Side-chain replacements in a nanobody modelled against a Bacteroidota carrier domain

The target is a carrier domain-containing protein from Bacteroidota, and the sequence used may be one domain of it. The site is largely helical, with aliphatic side chains flanked by acidic ones.

Target sequence: MNITDFIKKIEEEFEDIQPNSLSLNDILEDKFTWDSINALIFLAHVNVEYDVEITADELIKSVTVNDLFVLVESKYQKTE

Starting nanobody (VHH): QLQLVESGGGLVQAGGSMRLSCAASGTDYVLLWGWHRQAPGKQRELVAKIARRATKYDDSVKGRFTISRDNTKNTVYLQMNSLKVEDTAVYYCAAMGVRRGYRDYWGQGTQVTVSS

In silico complex, binder last:
């Protein structure tokens, strides 16, 4: 799992995010409208894409894009 | 909060195609749809799942099956092509809604039988 592909897949999943607009140090609340639906879309996305389950509490603790990557990577099992 | 109704199952010859549908009624938003199947004497297994756009398939069906969703109809589809006798199973749709605490909802299943 690499950060470039992680970011690309997020940009593809969310309508409001322009391609090539996210970087590791971006503050999530500046880039996402974190309403209840967008948070839930992210949880479903990582479930499908990576077979990872994260909780709403874990997501809320994430401040930057890198925080999300580290969270998901920490639970990711390389099962290709 | 969700009721799932499958349709589209039946008998088909090997090499044939079939499309399954599953419609949800209720007030809960569907985050993730899944299709599962259970062959005689086997455990229920995941066939495919779909989030908003991301999809994932079991290796045994990649290239033959396609999952899709239509949010205006609150419906998930499974297009099954190049069917094999080994695809014979009861197919179940599943939905993950969102509430405090995680819940899965299941349909009652539809039989798919592939004859040689």
């Amino acid at each position: 799992m690499n950060i470039t592909d992680f970011i690309k897949k997020i940009e593809e999943e969310f309508e409001d995010i322009q391609p090539n607009s996210l970087s590791l140090n971006d503050i999530l609340e500046d880039k996402f409208t974190w309403d209840s639906i967008n948070a839930l879309i992210f949880l479903a996305h990582v479930n499908v894409e990576y077979d990872v389950e994260i909780t709403a509490d874990e997501l809320i603790k994430s401040v930057t894009v890198n925080d999300l990557f580290v969270l998901v990577e920490s639970k990711y099992q390389k099962t290709e | 909060q969700l009721q799932l109704v499958e349709s589209g199952g039946g008998l088909v010859q090997a090499g044939g195609s079939m499309r399954l549908s599953c419609a949800a009624s209720g007030t809960d938003y569907v985050l993730l749809w899944g299709w599962h199947r259970q062959a005689p004497g086997k455990q229920r297994e995941l066939v495919a799942k779909i989030a908003r756009r991301a999809t994932k398939y079991d290796d045994s069906v990649k290239g033959r099956f396609t999952i899709s969703r239509d949010n205006t109809k609150n419906t998930v589809y499974l297009q099954m092509n190049s069917l094999k006798v080994e695809d014979t199973a009861v197919y179940y749709c599943a939905a993950m809604g969102v509430r405090r605490g995680y819940r899965d909802y299941w349909g009652q299943g539809t039989q798919v039988t592939v004859s040689s």

Every structure and outcome here is computed, and none has been measured. Numbering is sequential along each chain and follows no antibody scheme. Residues belong to the nanobody unless assigned to the target. Each design is made from, and compared with, the best so far, called the incumbent.

At the start, L31 and L32 of CDR1 and M96 and V98 of CDR3 cover target L40, A44, N47 and V48. CDR2 spans the site from target E12, E13 and E15 to target D51.

R52->L/V98->D is expected to enhance affinity. In CDR2, leucine gives up arginine's salt bridge to target E15 but keeps a backbone hydrogen bond to target E13 and still rests on target I41, a suitable partner for an aliphatic side chain. In CDR3, aspartate loses valine's contact with target L40, and M96 leaves target A44. These losses do not explain the gain, and neither replacement can be credited alone. Both are carried forward.

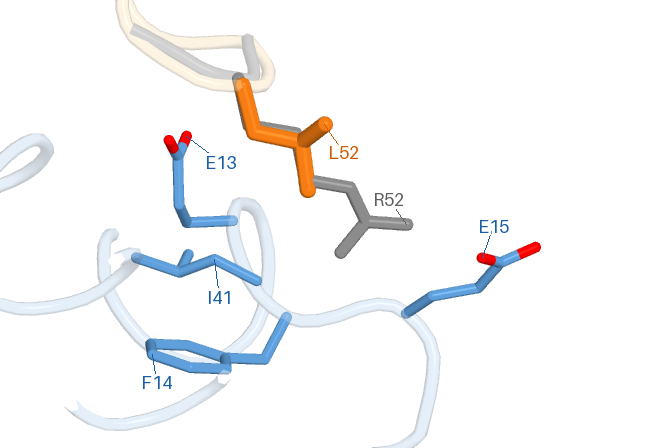
R52->L beside target E13, E15 and I41, with the old side chain gray, the new one orange and target residues blue. In every panel, a dashed line is a polar contact in that particular model; some don't hold up in repeat predictions, and the text doesn't count them.

With K49->S, predicted affinity decreases sharply. This CDR2 lysine hydrogen-bonds to the side chain and backbone of target N47, lies against target V48 and pairs with target D51. Serine probably lacks the reach and charge to stand in, and the nanobody can no longer be placed reliably.

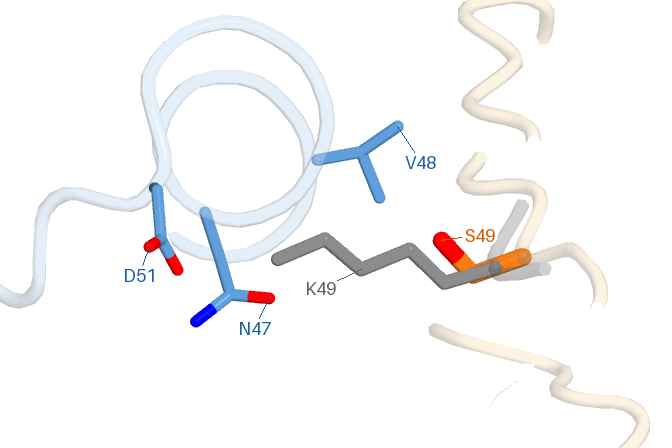
K49->S beside target N47, V48 and D51.

For A51->L/L52->H, the predicted effect is strongly negative. In the incumbent, A51 sits against target A44 and V48, and L52 against target I41. The variant has no dependable binding mode. Leucine may overfill the alanine's space, or the more polar histidine may suit the isoleucine poorly.

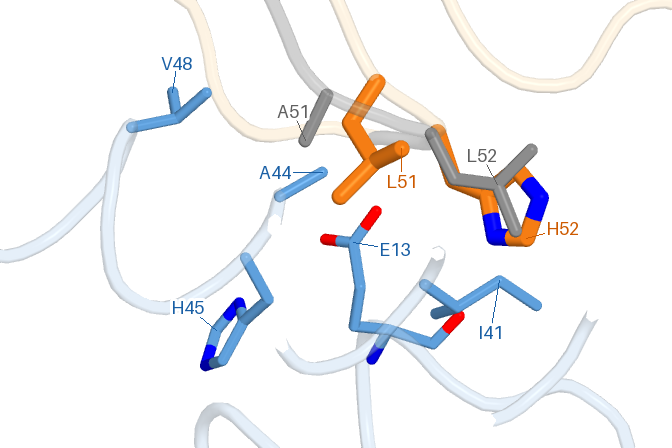
A51->L/L52->H beside target E13, I41, A44 and V48.

With K56->R/G97->A, predicted affinity increases. In CDR2, K56 touches target V48 and forms a salt bridge with target D51. Arginine lies against both and hydrogen-bonds to the backbone of target E49, plausibly through the broader reach of its guanidinium group. Position 97 in CDR3 makes no consistent contact either way, although alanine could contribute by restricting the loop. This design becomes the incumbent.

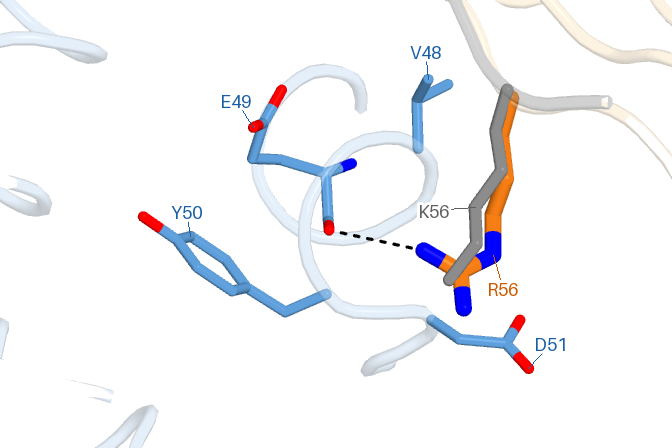
K56->R beside target V48, E49 and D51.

R56->Y is expected to hurt badly. Tyrosine only grazes target V48 and loses arginine's contacts with target E49 and D51, and a contact gained between L32 and target A44 does not compensate. This acidic edge appears to prefer a flexible cation to a neutral ring.

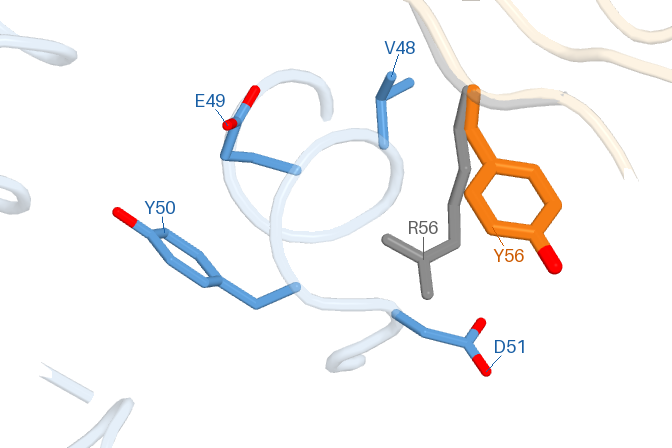
R56->Y beside target V48, E49 and D51.

W33->M is expected to help. Neither side chain at this CDR1 position contacts the target consistently, but nearby Y29 now meets target L40, and L31 extends to target I41 and A44. The benefit is probably indirect, with the slimmer methionine letting CDR1 settle onto the hydrophobic patch. M33 is retained in the new incumbent.

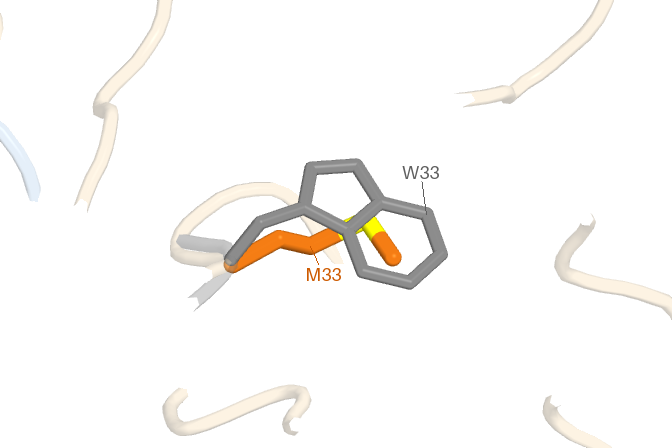
W33->M, with no target residue near enough to be drawn.

L31->F is expected to reduce affinity. Leucine covers target L40, I41 and A44, whereas phenylalanine trades target A44 for target I37. Y29 and R99 lose their contacts with target L40 and I37, respectively, suggesting that the ring displaces its neighbours. R53 also exchanges its salt bridge with target E15 for a hydrogen bond to the backbone of target E13.

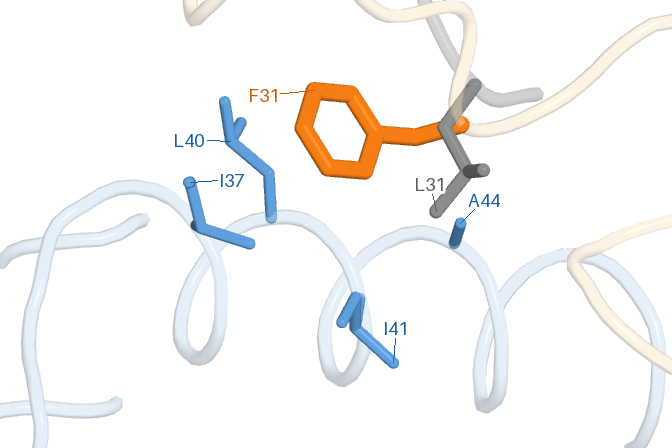
L31->F beside target I37, L40, I41 and A44.

After L31->I/L52->R, predicted affinity decreases by a wide margin. Isoleucine touches the same target residues as leucine, and arginine recovers its salt bridge with target E15 and its additional contacts with target E13. Elsewhere, R99 takes over from Y29 at target L40, R53 stops packing against target E13, and R56 loses its salt bridge with target D51. Arginine's local gains may come at the expense of the wider fit.

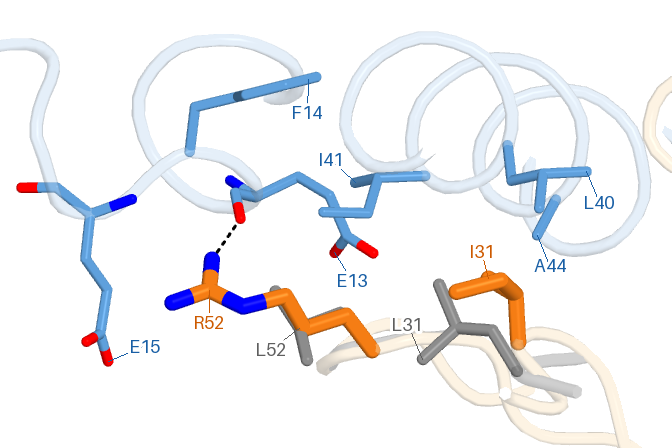
L31->I/L52->R beside target E13, E15, L40, I41 and A44.

L32->T/K49->I has a large negative predicted effect. L32 normally lies against target A44 and N47, next to the polar bonds that K49 makes with target N47 and D51. Threonine offers less nonpolar surface, and the isoleucine side chain can form none of those bonds. Either could explain why no reliable complex emerges.

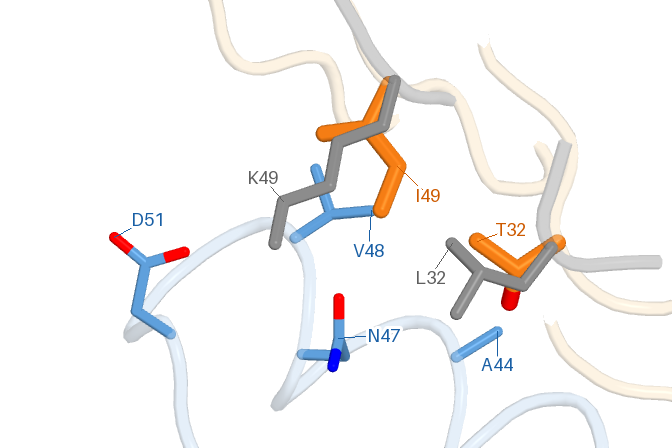
L32->T/K49->I laid onto the earlier design's pose, beside target A44, N47, V48 and D51.

A51->R/A54->V is expected to reduce affinity greatly. Both CDR2 alanines lie close to the helix, A51 at target A44 and V48, and A54 at target V48 and E49. The variant's placement is uncertain, possibly because larger side chains hold the loop away from this surface.

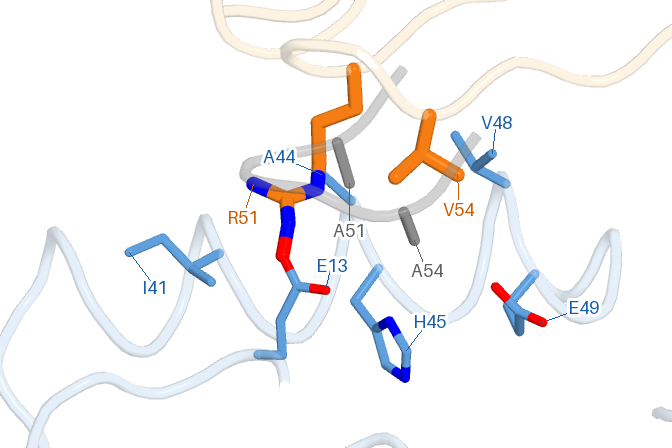
A51->R/A54->V beside target E13, A44, V48 and E49.

The predicted effect of R53->A/A54->Y is strongly negative. In the incumbent, R53 hydrogen-bonds to target E13 and the backbone of target E12, and forms a salt bridge with target E15. Alanine removes the charge facing this acidic cluster, while tyrosine puts a ring where a methyl group fits. The model settles on no trustworthy arrangement, and the two effects cannot be separated.

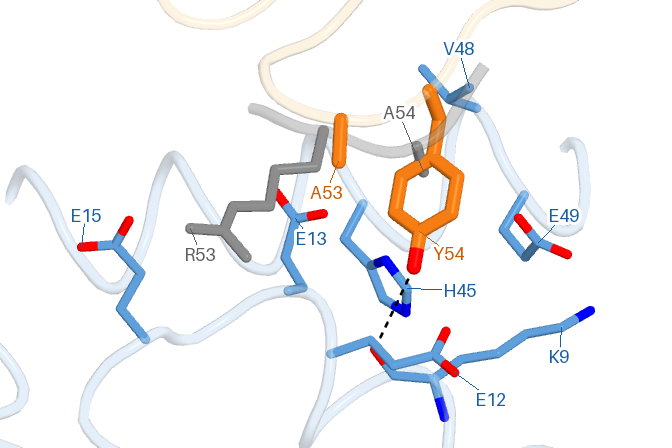
R53->A/A54->Y beside target E12, E13, E15, V48 and E49.

With L31->Y, predicted affinity decreases. Like phenylalanine, tyrosine reaches target I37 and leaves target A44, while Y29 comes off target L40. L32 and M96 gain hydrophobic contacts, but A54 parts from target E49 and R56 loses its salt bridge. The two aromatic results point to ring size or shape as the likely difficulty.

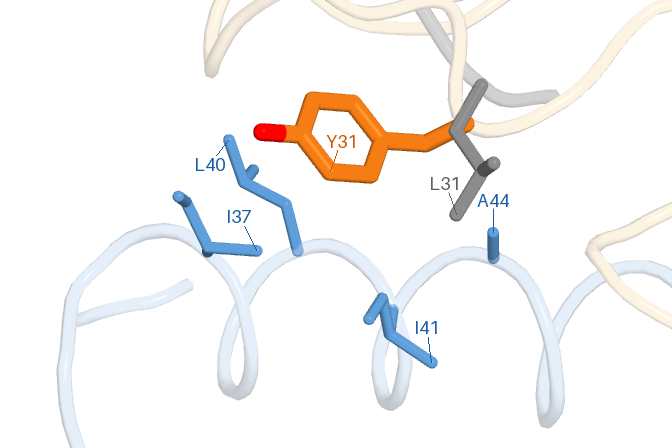
L31->Y beside target I37, L40, I41 and A44.

A54->S/Y102->G is expected to hurt. Serine adds hydrogen bonds to target E13, H45 and E49. In CDR3, however, Y102 lies across target L43, N47, E53 and I54 and hydrogen-bonds to the backbones of target L43 and I54, and glycine preserves none of this. Losing the tyrosine probably outweighs any benefit from serine, though neither replacement is isolated.

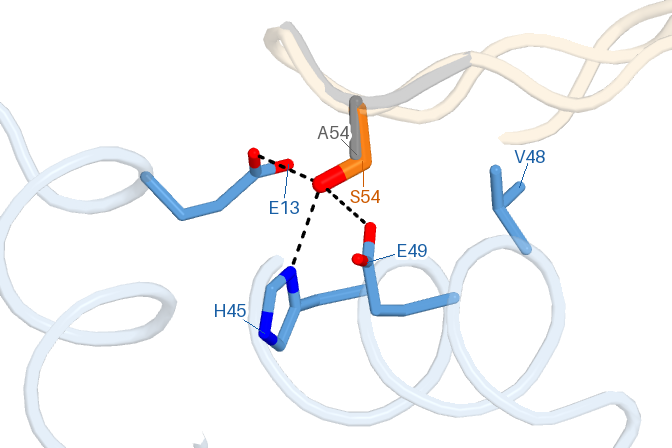
A54->S beside target E13, H45, V48 and E49.

For L31->I alone, the predicted effect is negative. Isoleucine still meets target L40, I41 and A44, but A54 loses target E49 and R99 loses target I37. Branching nearer the backbone may shift how the nanobody sits. The penalty is smaller than that of L31->I/L52->R, which suggests that arginine at 52 adds a cost of its own.

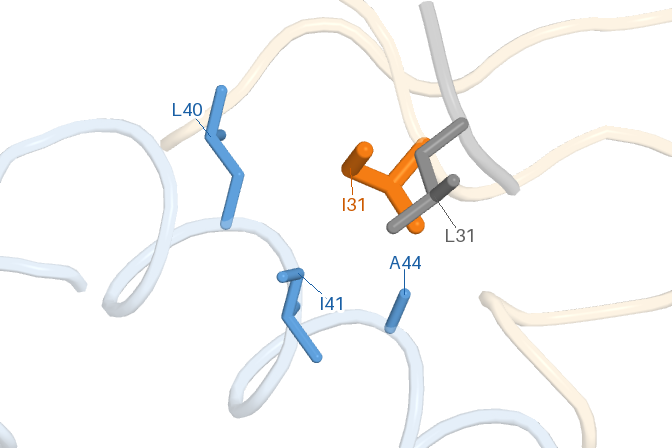
L31->I beside target L40, I41 and A44.

R56->K/D98->V, which restores two starting residues, is expected to reduce affinity. Lysine keeps the salt bridge with target D51 but lacks arginine's bond to the backbone of target E49. Whereas D98 only brushes target L40, valine settles against target L43. Y102 loses its hold on that residue, perhaps through competition with valine, and R99 leaves target I37.

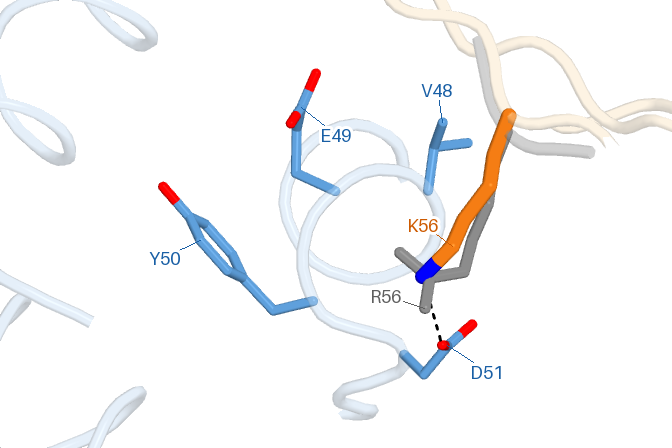
R56->K beside target V48, E49 and D51.

With G101->N, predicted affinity decreases steeply. This CDR3 glycine makes only glancing contact with target L43 and asparagine makes no consistent contact, so local interactions explain little. Farther away, L31 loses target A44, A54 loses target E49, and R53 switches a hydrogen bond from the backbone of target E12 to that of target E13. Glycine may permit a loop shape on which the overall fit depends.

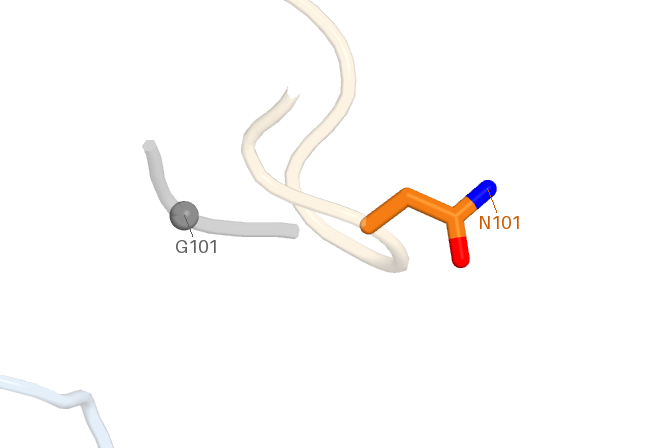
G101->N with the old binder laid onto the new pose and no target residue near enough to be drawn.

K49->N/G101->V is expected to hurt severely. Asparagine is shorter than lysine and cannot form its salt bridge with target D51, while valine restricts the CDR3 backbone near target L43. No well-defined complex is obtained, consistent with the sensitivity of each position in the earlier single replacements.

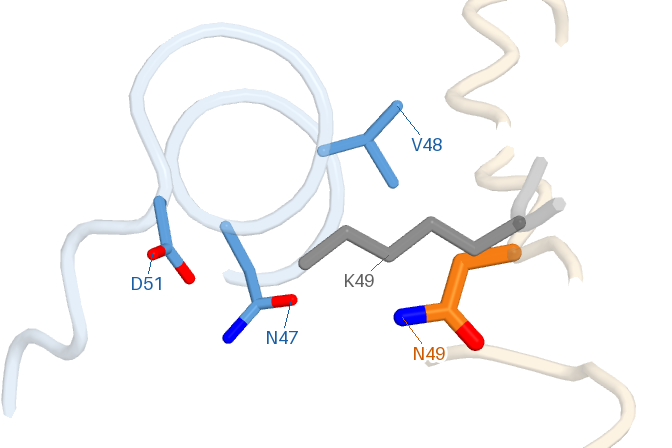
K49->N beside target N47, V48 and D51.

The best design overall is W33->M/R52->L/K56->R/G97->A/V98->D. Its predicted affinity is far above that of the start, and its interface is modelled with confidence.

Final sequence: QLQLVESGGGLVQAGGSMRLSCAASGTDYVLLMGWHRQAPGKQRELVAKIALRATRYDDSVKGRFTISRDNTKNTVYLQMNSLKVEDTAVYYCAAMADRRGYRDYWGQGTQVTVSS

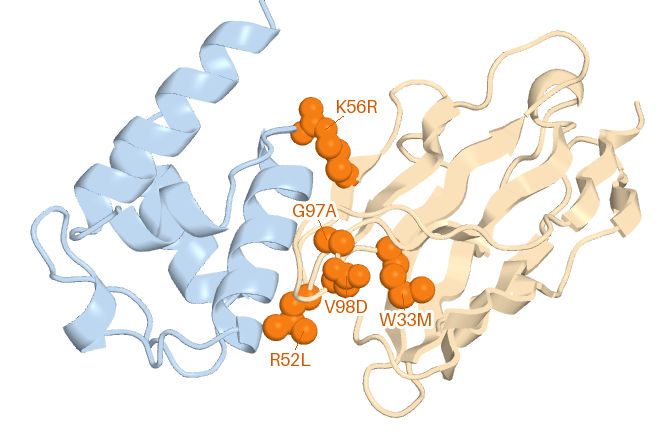
The whole final complex, with the target pale blue, the nanobody pale orange and side chains that differ from the start as orange spheres.

Against this target, the predictions favor a close-fitting hydrophobic centre with long cationic side chains at its acidic edges. Leucines at 31, 32 and 52 and alanines at 51 and 54 cover the helical face from target L40 to V48, with Y29 and R99 reaching target I37. K49 and R56 engage the region around target D51, R53 engages target E12, E13 and E15, and Y102 supplies both packing and hydrogen bonds to the target backbone. Methionine at 33 and glycine at 101 are preferred despite little or no direct contact, probably for loop shape.

The predictions disfavor aromatic residues or isoleucine at 31 and the loss of the cation at 49 or 56. On the less certain evidence of paired replacements, they also argue against bulk at 51 or 54, arginine at 52, and removal of the side chains of R53 or Y102.